Mutations in a helical minibinder against ribosomal protein bL21

The target is bL21, a protein of the large subunit of the bacterial ribosome.

Target sequence: MYAVVKTGGKEYKISKGDLVRVEKLEGKVGDQVTLSDVLMVSDEGQVQVGTPFLANTMITGEIVQEIKGKKVLTYKMKRRKNYRRFKGHRQTYTYLKVNDIQTGTME

The site lies mainly on β-strands, taking in target residues Gly17 to Leu19, Arg21, Val64 to Lys68, Tyr95 and Lys97, with Gly69, Lys70 and Arg90 in loops. The binder has 63 residues in three helices, and its starting version cannot be placed on the target with confidence.

Starting sequence: SPEAEREIKEAILGQYIYLFESGRYDEAEELLDSAMELANKSPMMYEVFKEMLKELLEWLDEN

Modelled complex:
């Protein structure tokens, strides 16, 4: 059984027990989080596809760690025409441990 | 064993730091992806990867 979930503008194929790196999620290490933007689920050859999201499906997981990645270039044209203000910030990612894929759940 | 886990953790972390300091950021990210795949296949490697991530965060905050 696996699902495809959309978070942070990106799509991830995940199964129960997976550790995945996703775009930053709100929360801190150890927090339980819920992802509800599930595009599809495949279970023993049976595929359900959302339009765009499955209404009664969610992913539950735990934040394992937050890690800064490579530096992100950000251009600001406030004073002059040319900018290279890229040293201030690294893009942040969340390592999420998938606990469960819940289907048929109300709410 | 704890000794083997420590050695593996230190090897991955050391290689990441080397690549990062060399400006080879895509390769450093690929290293983490590979280590994550191992963590998904082995409970021992999952624990190693969690510890390595804690130390990596500390290093990144200093650098």
């Amino acid at each position: 059984m696996y699902a495809v979930v959309k978070t942070g503008g990106k799509e991830y194929k995940i199964s129960k027990g997976d550790l995945v790196r996703v775009e930053k999620l709100e929360g801190k290490v150890g927090d339980q989080v819920t992802l509800s933007d599930v595009l599809m689920v495949s279970d023993e050859g049976q595929v359900q596809v959302g339009t765009p999201f499955l209404a009664n499906t969610m992913i539950t997981g735990e934040i394992v760690q937050e890690i800064k990645g490579k530096k992100v270039l950000t251009y600001k044209m406030k004073r002059r025409k040319n900018y290279r203000r890229f040293k201030g910030h690294r893009q942040t990612y969340t390592y999420l441990k998938v606990n469960d894929i819940q289907t048929g759940t109300m709410e | 064993s704890p000794e083997a886990e420590r050695e593996i953790k230190e090897a991955i972390l050391g290689q990441y730091i080397y690549l990062f300091e060399s400006g080879r950021y895509d390769e450093a990210e690929e290293l983490l992806d590979s280590a994550m795949e191992l963590a998904n296949k082995s409970p021992m490697m999952y624990e190693v990867f969690k510890e390595m991530l804690k130390e990596l965060l500390e290093w990144l905050d200093e650098n």

All structures and changes in binding described here are predictions, not measurements. Each candidate is made from, and compared with, the current lead, meaning the best design up to that point. Mutations always refer to the binder.

1. With Leu53Glu, the predicted association of the binder with the target deteriorates. The mutation replaces a hydrophobic side chain in helix 3 with a charged one, which would be costly in a buried position. Neither version has a reliable pose, however, so no contact can be blamed. The starting design remains the current lead.

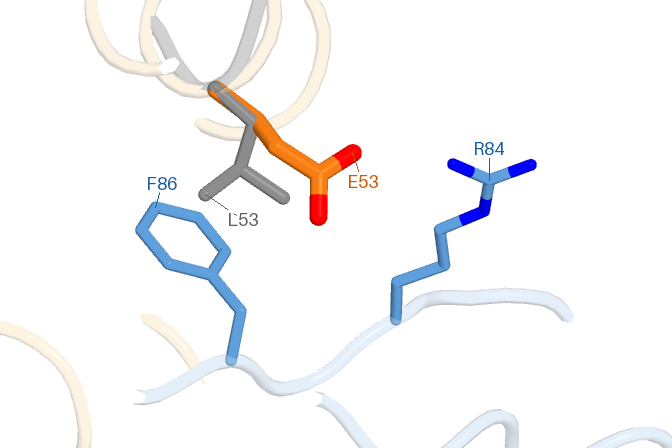
Leu53Glu near target Arg84 and Phe86, with the old binder laid onto the new pose; in the close-ups, the old side chain is gray, the new one orange and the target's residues blue. Each close-up shows one of several predicted models, with close polar atoms joined by dashes; some don't hold up in repeat predictions, and the text doesn't count them.

2. As long as Leu53Ile is included, the binder is expected to underperform the current lead. Isoleucine keeps the size and hydrophobicity of leucine but branches next to the backbone, which generally suits a helix less well. That may be the cost here, although the binder's placement is still too uncertain to tell. Leu53 stays.

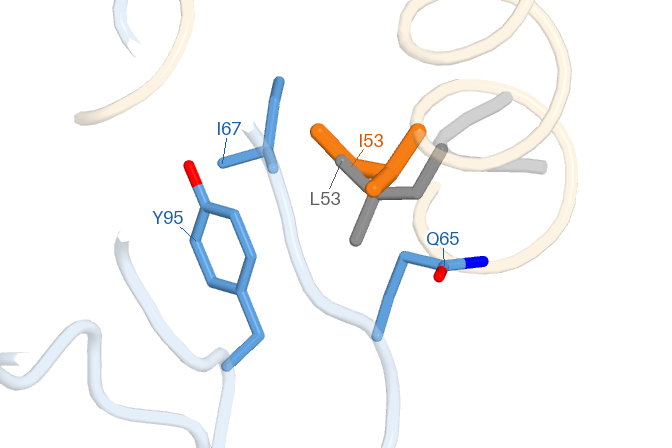
Leu53Ile with target Gln65, Ile67 and Tyr95.

3. The modelled interaction between the target and the Tyr46Phe/Phe49Leu/Leu53Ile variant suffers. Helix 3 loses a hydroxyl at position 46 and an aromatic ring at position 49, and no dependable pose emerges. Because Leu53Ile is already unfavorable alone, the result says little about the other two mutations. None is kept.

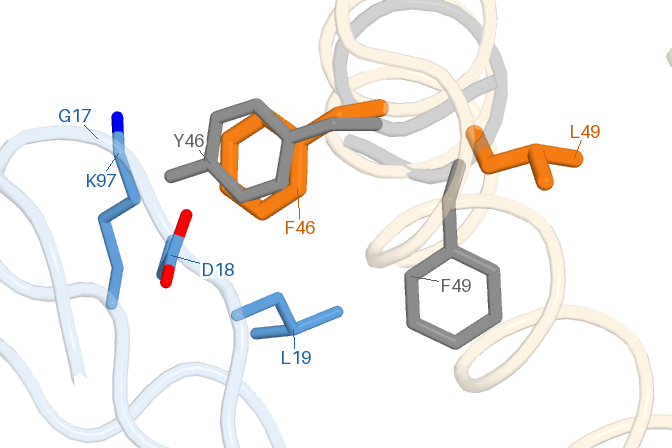
Tyr46Phe/Phe49Leu near target Gly17, Asp18, Leu19 and Lys97, with the old binder laid onto the new pose.

4. With Glu29Asp/Phe49Trp/Leu53Tyr, the binder is predicted to bind the target less tightly. This candidate shortens an acidic side chain in helix 2 and enlarges two side chains on one face of helix 3. The binding mode remains unresolved, so contacts offer no explanation, and the starting design is retained.

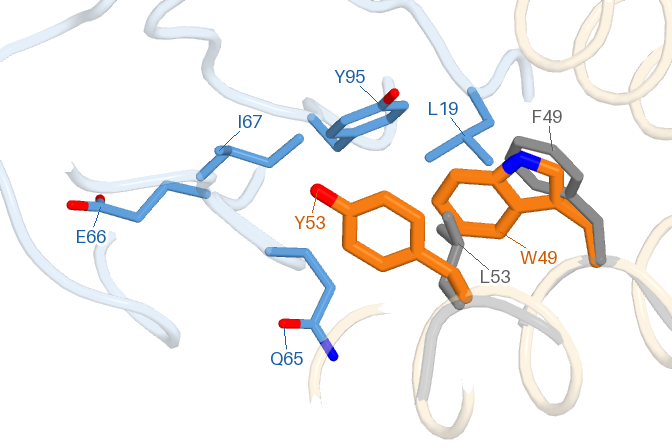
Phe49Trp/Leu53Tyr near target Leu19, Gln65, Glu66, Ile67 and Tyr95, with the old binder laid onto the new pose.

5. Once Phe20Tyr/Met36Ile/Leu57Asp is in the sequence, predicted affinity is far higher. The binder now takes up a defined position, and all three new residues touch the target. Tyr20 in helix 1 rests against target Lys70, Ile36 in helix 2 meets target Leu19 and Tyr95, and Asp57 in helix 3 lies against target Gln65. Isoleucine plausibly offers the hydrophobic patch a more rigid partner than methionine, while aspartate may suit a polar neighbor better than leucine does. The mutations arrive together, so none can be credited alone. This candidate becomes the current lead.

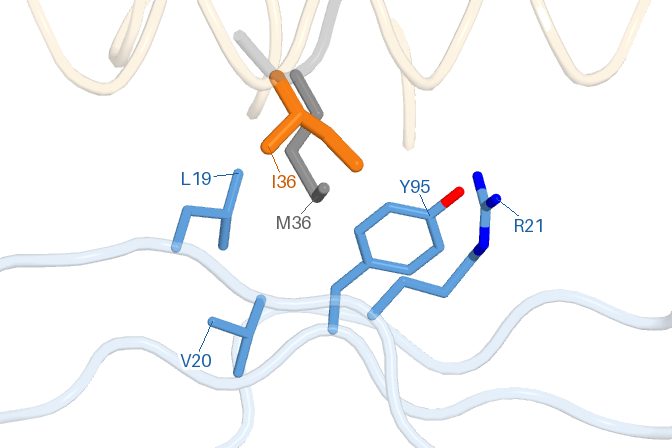
Met36Ile with target Leu19, Val20, Arg21 and Tyr95.

6. With Tyr20Gln/Leu60Trp, the computed association weakens. Where Tyr20 lies against target Lys70, glutamine only grazes that residue and its neighbor Gly69. Near the end of helix 3, Leu60 makes marginal contact with target Ile67, Lys68 and Arg90, whereas tryptophan presses against target Lys68, Gly69 and Arg90 and hydrogen-bonds to the Lys68 backbone. Either the lost ring at position 20 or the added bulk at position 60 could be responsible, and both mutations are dropped.

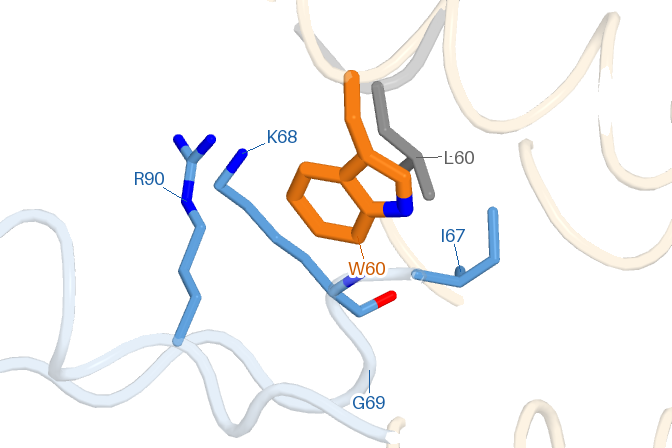
Leu60Trp with target Ile67, Lys68, Gly69 and Arg90.

7. Carrying Lys54Ala, the binder is expected to track the current lead closely. Lysine and alanine at this helix 3 position both merely brush target Gln65, which suggests that the long, charged side chain contributes little. A backbone hydrogen bond appears from binder Asn63 to target Arg90 without evident benefit. The mutation is not adopted.

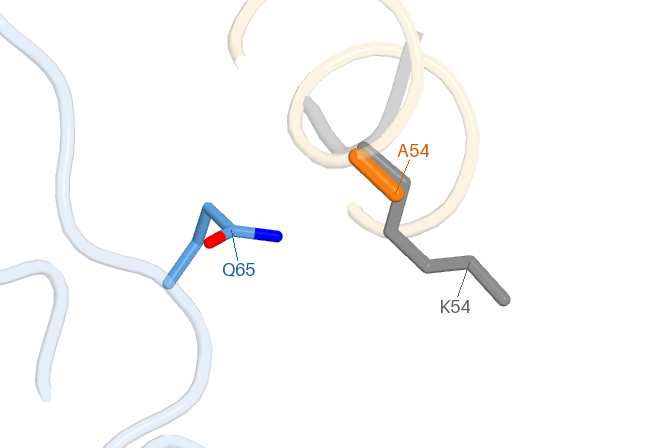
Lys54Ala with target Gln65.

8. The interaction between the target and the Asp33Tyr/Asn40His variant is predicted to suffer. In helix 2, Asp33 forms a salt bridge with target Arg21, which tyrosine replaces with uncharged packing. His40 reproduces the contacts of asparagine, touching target Asp18 and Leu19 and hydrogen-bonding to the backbone of the latter. The lost charge pair is the likelier cause, though it is not isolated, and a new contact between binder Glu29 and target Tyr93 does not compensate. The current lead stands.

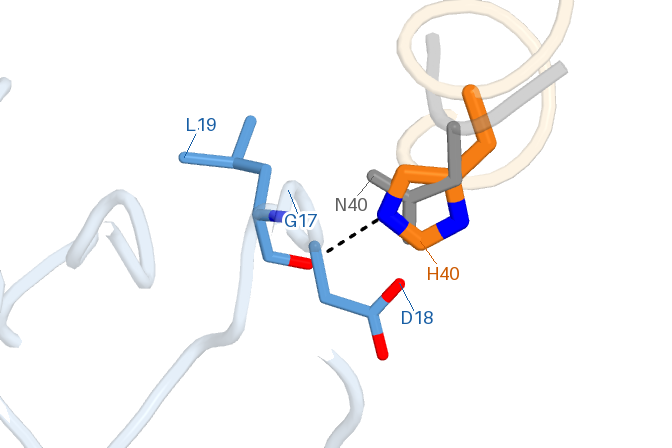
Asn40His with target Gly17, Asp18 and Leu19.

9. Once Leu60Trp is in the sequence by itself, computed affinity is lower. Tryptophan again turns the light contacts of leucine into closer ones with target Lys68 and Arg90, including the hydrogen bond to the Lys68 backbone. The adjacent binder residue Asp61, however, loses its salt bridge with that lysine. The large ring seems to cost its surroundings more than it adds, and Leu60 stays.

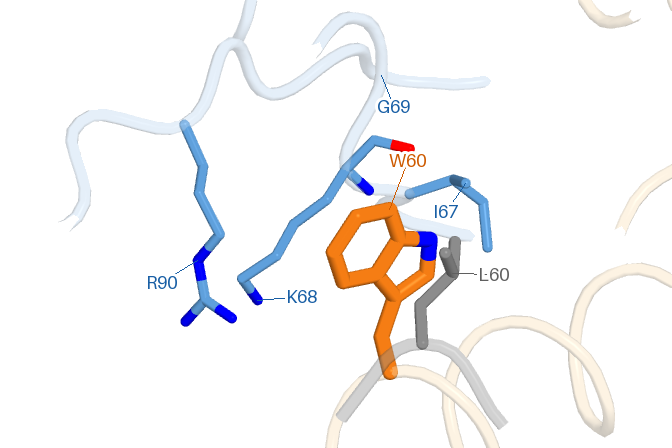
Leu60Trp beside target Ile67, Lys68, Gly69 and Arg90.

10. With Lys50Asn, the modelled association deteriorates sharply. Lys50 in helix 3 lies against target Val64, presumably through the hydrocarbon part of its side chain, and with asparagine the binder can no longer be placed reliably. Asparagine is shorter and a poorer helix former, so both reach and helix stability may be affected. The mutation is discarded.

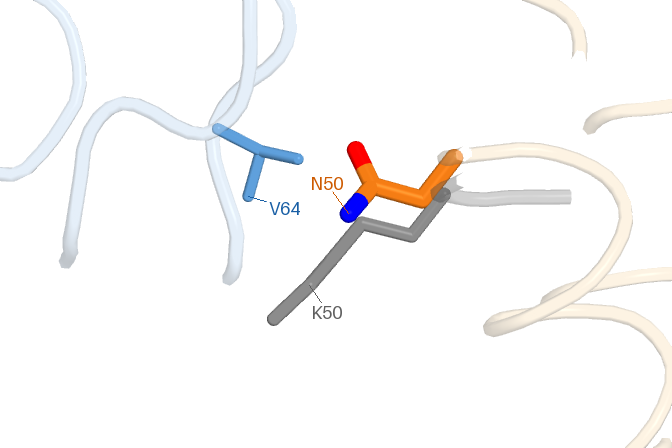
Lys50Asn with target Val64.

11. As long as Leu53Val/Asp57Gln is included, the binder is expected to fall far short of the current lead. In the lead, Leu53 nestles among target Gln65, Ile67 and Tyr95, and Asp57 touches the same glutamine. The candidate has no well-defined pose. Valine, shorter and branched near the backbone, probably fills the leucine's place poorly, in line with the earlier losses at position 53, but Asp57Gln may also contribute. Neither is kept.

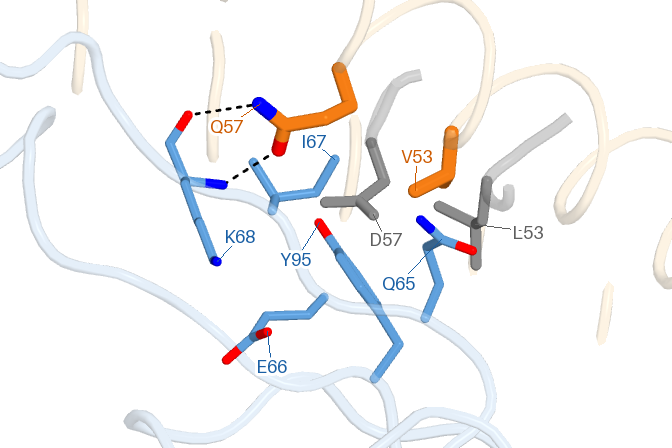
Leu53Val/Asp57Gln with target Gln65, Glu66, Ile67, Lys68 and Tyr95.

12. The predicted interaction between the target and the Gln15Arg variant benefits. Neither glutamine nor arginine at this helix 1 position holds a stable contact with the target. Elsewhere, binder Asp26 gains a salt bridge with target Lys70 as binder Tyr20 loses contact with that lysine, and the backbone of binder Asn63 hydrogen-bonds to target Arg90. The effect appears indirect, perhaps because a positive charge steadies this strongly acidic binder. The candidate becomes the current lead.

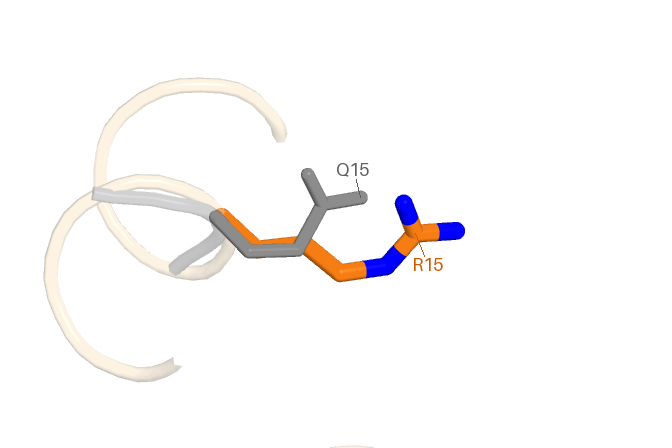
Gln15Arg, with no target residue close enough to be drawn.

13. With Glu51Asp/Lys54Ala, the binder is predicted to bind about as tightly as before. Position 51 in helix 3 has no lasting target contact with either acid, and position 54 again only skims target Gln65. Both seem peripheral to the interface, and the current lead is unchanged.

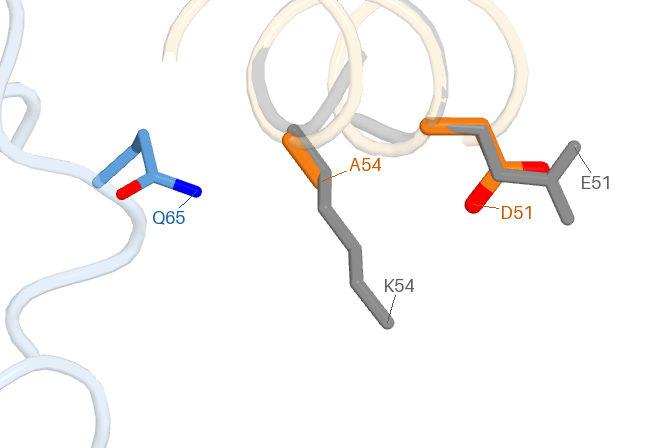
Glu51Asp/Lys54Ala with target Gln65.

14. Once Leu53Val/Asn63His is in the sequence, expected affinity is much lower. The lead sets Leu53 against target Gln65, Ile67 and Tyr95, and its terminal Asn63 makes a backbone hydrogen bond to target Arg90, but the candidate's placement is uncertain. A backbone bond need not depend on the side chain, and both candidates with valine at position 53 lose their pose. Leu53Val is therefore the stronger suspect, although it is not tested alone. Both mutations are set aside.

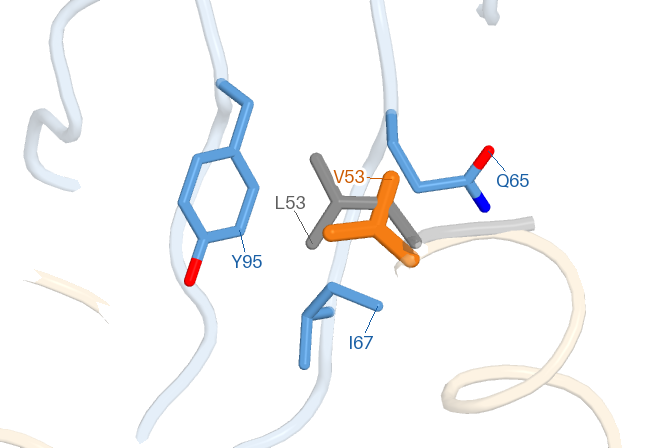
Leu53Val with target Gln65, Ile67 and Tyr95.

15. With Leu60Trp, now on the lead containing Arg15, the computed association deteriorates greatly. Here Leu60 already rests on target Lys68 and hydrogen-bonds through its backbone to target Arg90. Tryptophan contacts both residues and bonds to the Lys68 backbone, but the hydrogen bonds from binder positions 60 and 63 to target Arg90 disappear. As in candidate 9, the ring seems to gain contacts at the expense of existing polar ones. Leucine is retained.

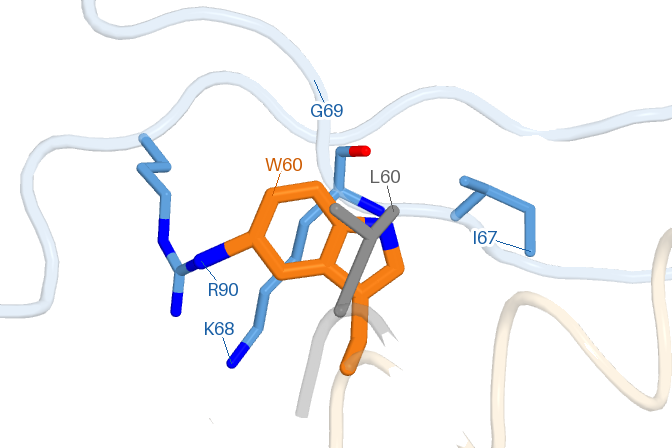
Leu60Trp among target Ile67, Lys68, Gly69 and Arg90.

16. Carrying Asp33Glu, the binder is expected to underperform the current lead. Glutamate preserves the salt bridge with target Arg21, and binder Glu29 gains one with the same arginine, so the contacts do not explain the loss. The shorter aspartate may simply fit the spacing better, and it stays.

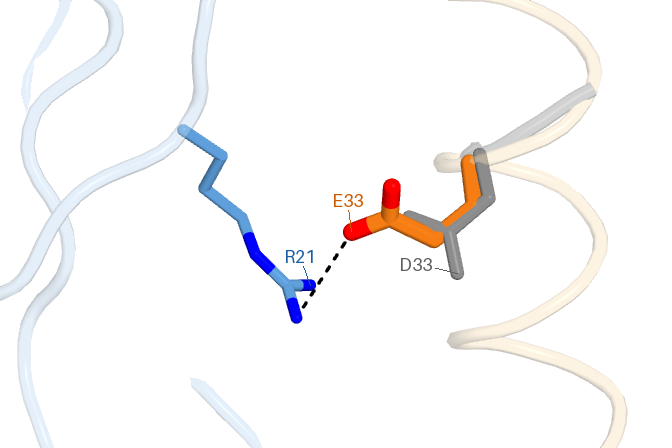
Asp33Glu with target Arg21.

17. The modelled interaction between the target and the Tyr25Trp/Asp33Trp/Asp57Met variant suffers badly. Trp25 in helix 2 keeps the tyrosine's contact with target Lys70, and Met57 reaches target Ile67 as well as Gln65. Trp33, however, hardly meets target Arg21, which pairs with binder Glu29 instead, and binder Ile36 loses contact with target Leu19. Bulk at position 33 may disturb the seating of helix 2, which would fit the losses with tyrosine and glutamate there, but the three effects cannot be separated. None is carried forward.

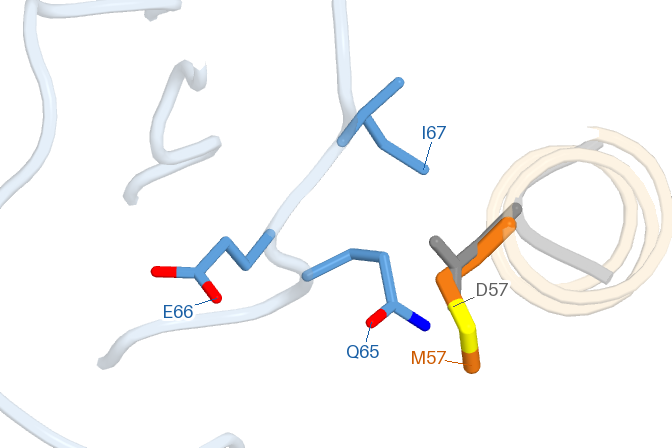
Asp57Met with target Gln65, Glu66 and Ile67.

18. With Glu7Arg/Ile12Leu, the binder is predicted to bind the target more tightly. Both positions lie in helix 1 and have no persistent target contact before or after. Binder Tyr20 returns to target Lys70, while binder Asp26 gives up its salt bridge there. This reverses the exchange in candidate 12, so it does not readily explain the gain. Leucine favors helices more than isoleucine does, and arginine further offsets the binder's negative charge, so either could help indirectly. The candidate becomes the current lead.

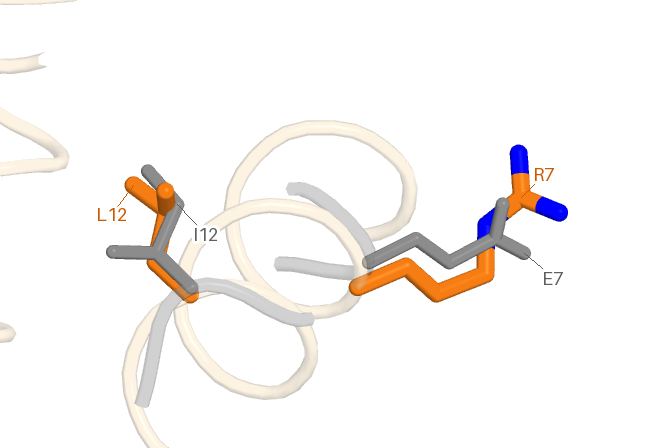
Glu7Arg/Ile12Leu, with no target residue near enough to be shown.

19. Once Leu53Thr/Asn63Trp is in the sequence, predicted affinity is far lower. In the lead, Asn63 only grazes target Arg90, whereas Leu53 remains seated among target Gln65, Ile67 and Tyr95. The candidate has no trustworthy pose. Threonine resembles valine in shape and adds a hydroxyl, making it the more probable cause, though a cost from the tryptophan is not excluded. Neither mutation is adopted.

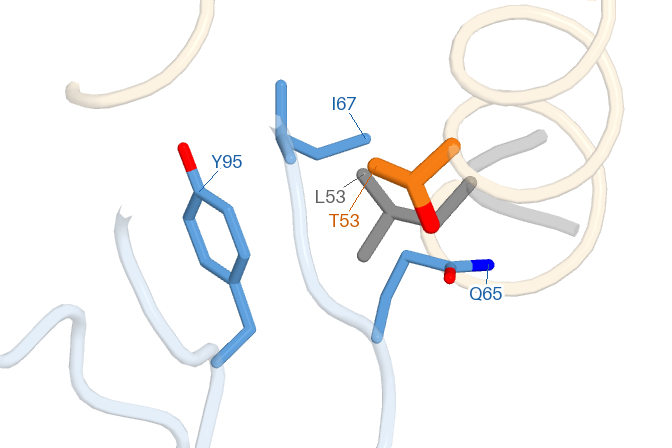
Leu53Thr with target Gln65, Ile67 and Tyr95.

The best design overall is candidate 18, which carries Glu7Arg/Ile12Leu/Gln15Arg/Phe20Tyr/Met36Ile/Leu57Asp. It is predicted to bind far better than the starting design, and its interface is modelled with confidence.

Final sequence: SPEAERRIKEALLGRYIYLYESGRYDEAEELLDSAIELANKSPMMYEVFKEMLKELDEWLDEN

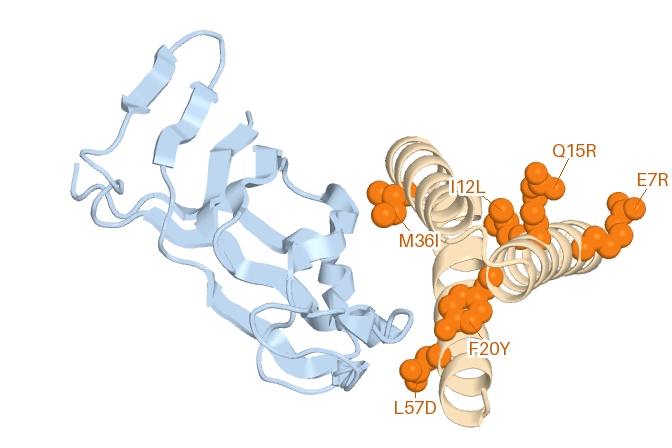
The whole final complex, with the target in pale blue, the binder in pale orange and the side chains that differ from the start as orange spheres.

The predictions favor a binder that covers target Leu19, Ile67 and Tyr95 with hydrophobic side chains from helices 2 and 3, here Ile36, Tyr46, Phe49, Leu53 and Leu56. The evidence is strongest for leucine at position 53, since every candidate that replaces it does worse, even with isoleucine. Position 50 appears to need a long side chain such as lysine to reach target Val64.

Around this core, the favored design places charged and polar residues against matching partners. Binder Asp33 and Glu29 pair with target Arg21, with aspartate preferred over glutamate at position 33, and binder Asp61 pairs with target Lys68. Binder Asn40 hydrogen-bonds to the backbone of target Leu19, binder Asp57 meets target Gln65, and binder Tyr20 and Tyr25 lie against target Lys70. The gain from Tyr20, Ile36 and Asp57 is established only for the set. Away from the interface, the predictions also favor binder Arg15, and Arg7 together with Leu12.

The changes to avoid are charged, bulky or β-branched residues at position 53, asparagine at 50, tryptophan at 60 and, probably, aromatic rings at 33. In these models, extra contacts from a larger side chain do not pay when existing salt bridges or hydrogen bonds are lost along the way.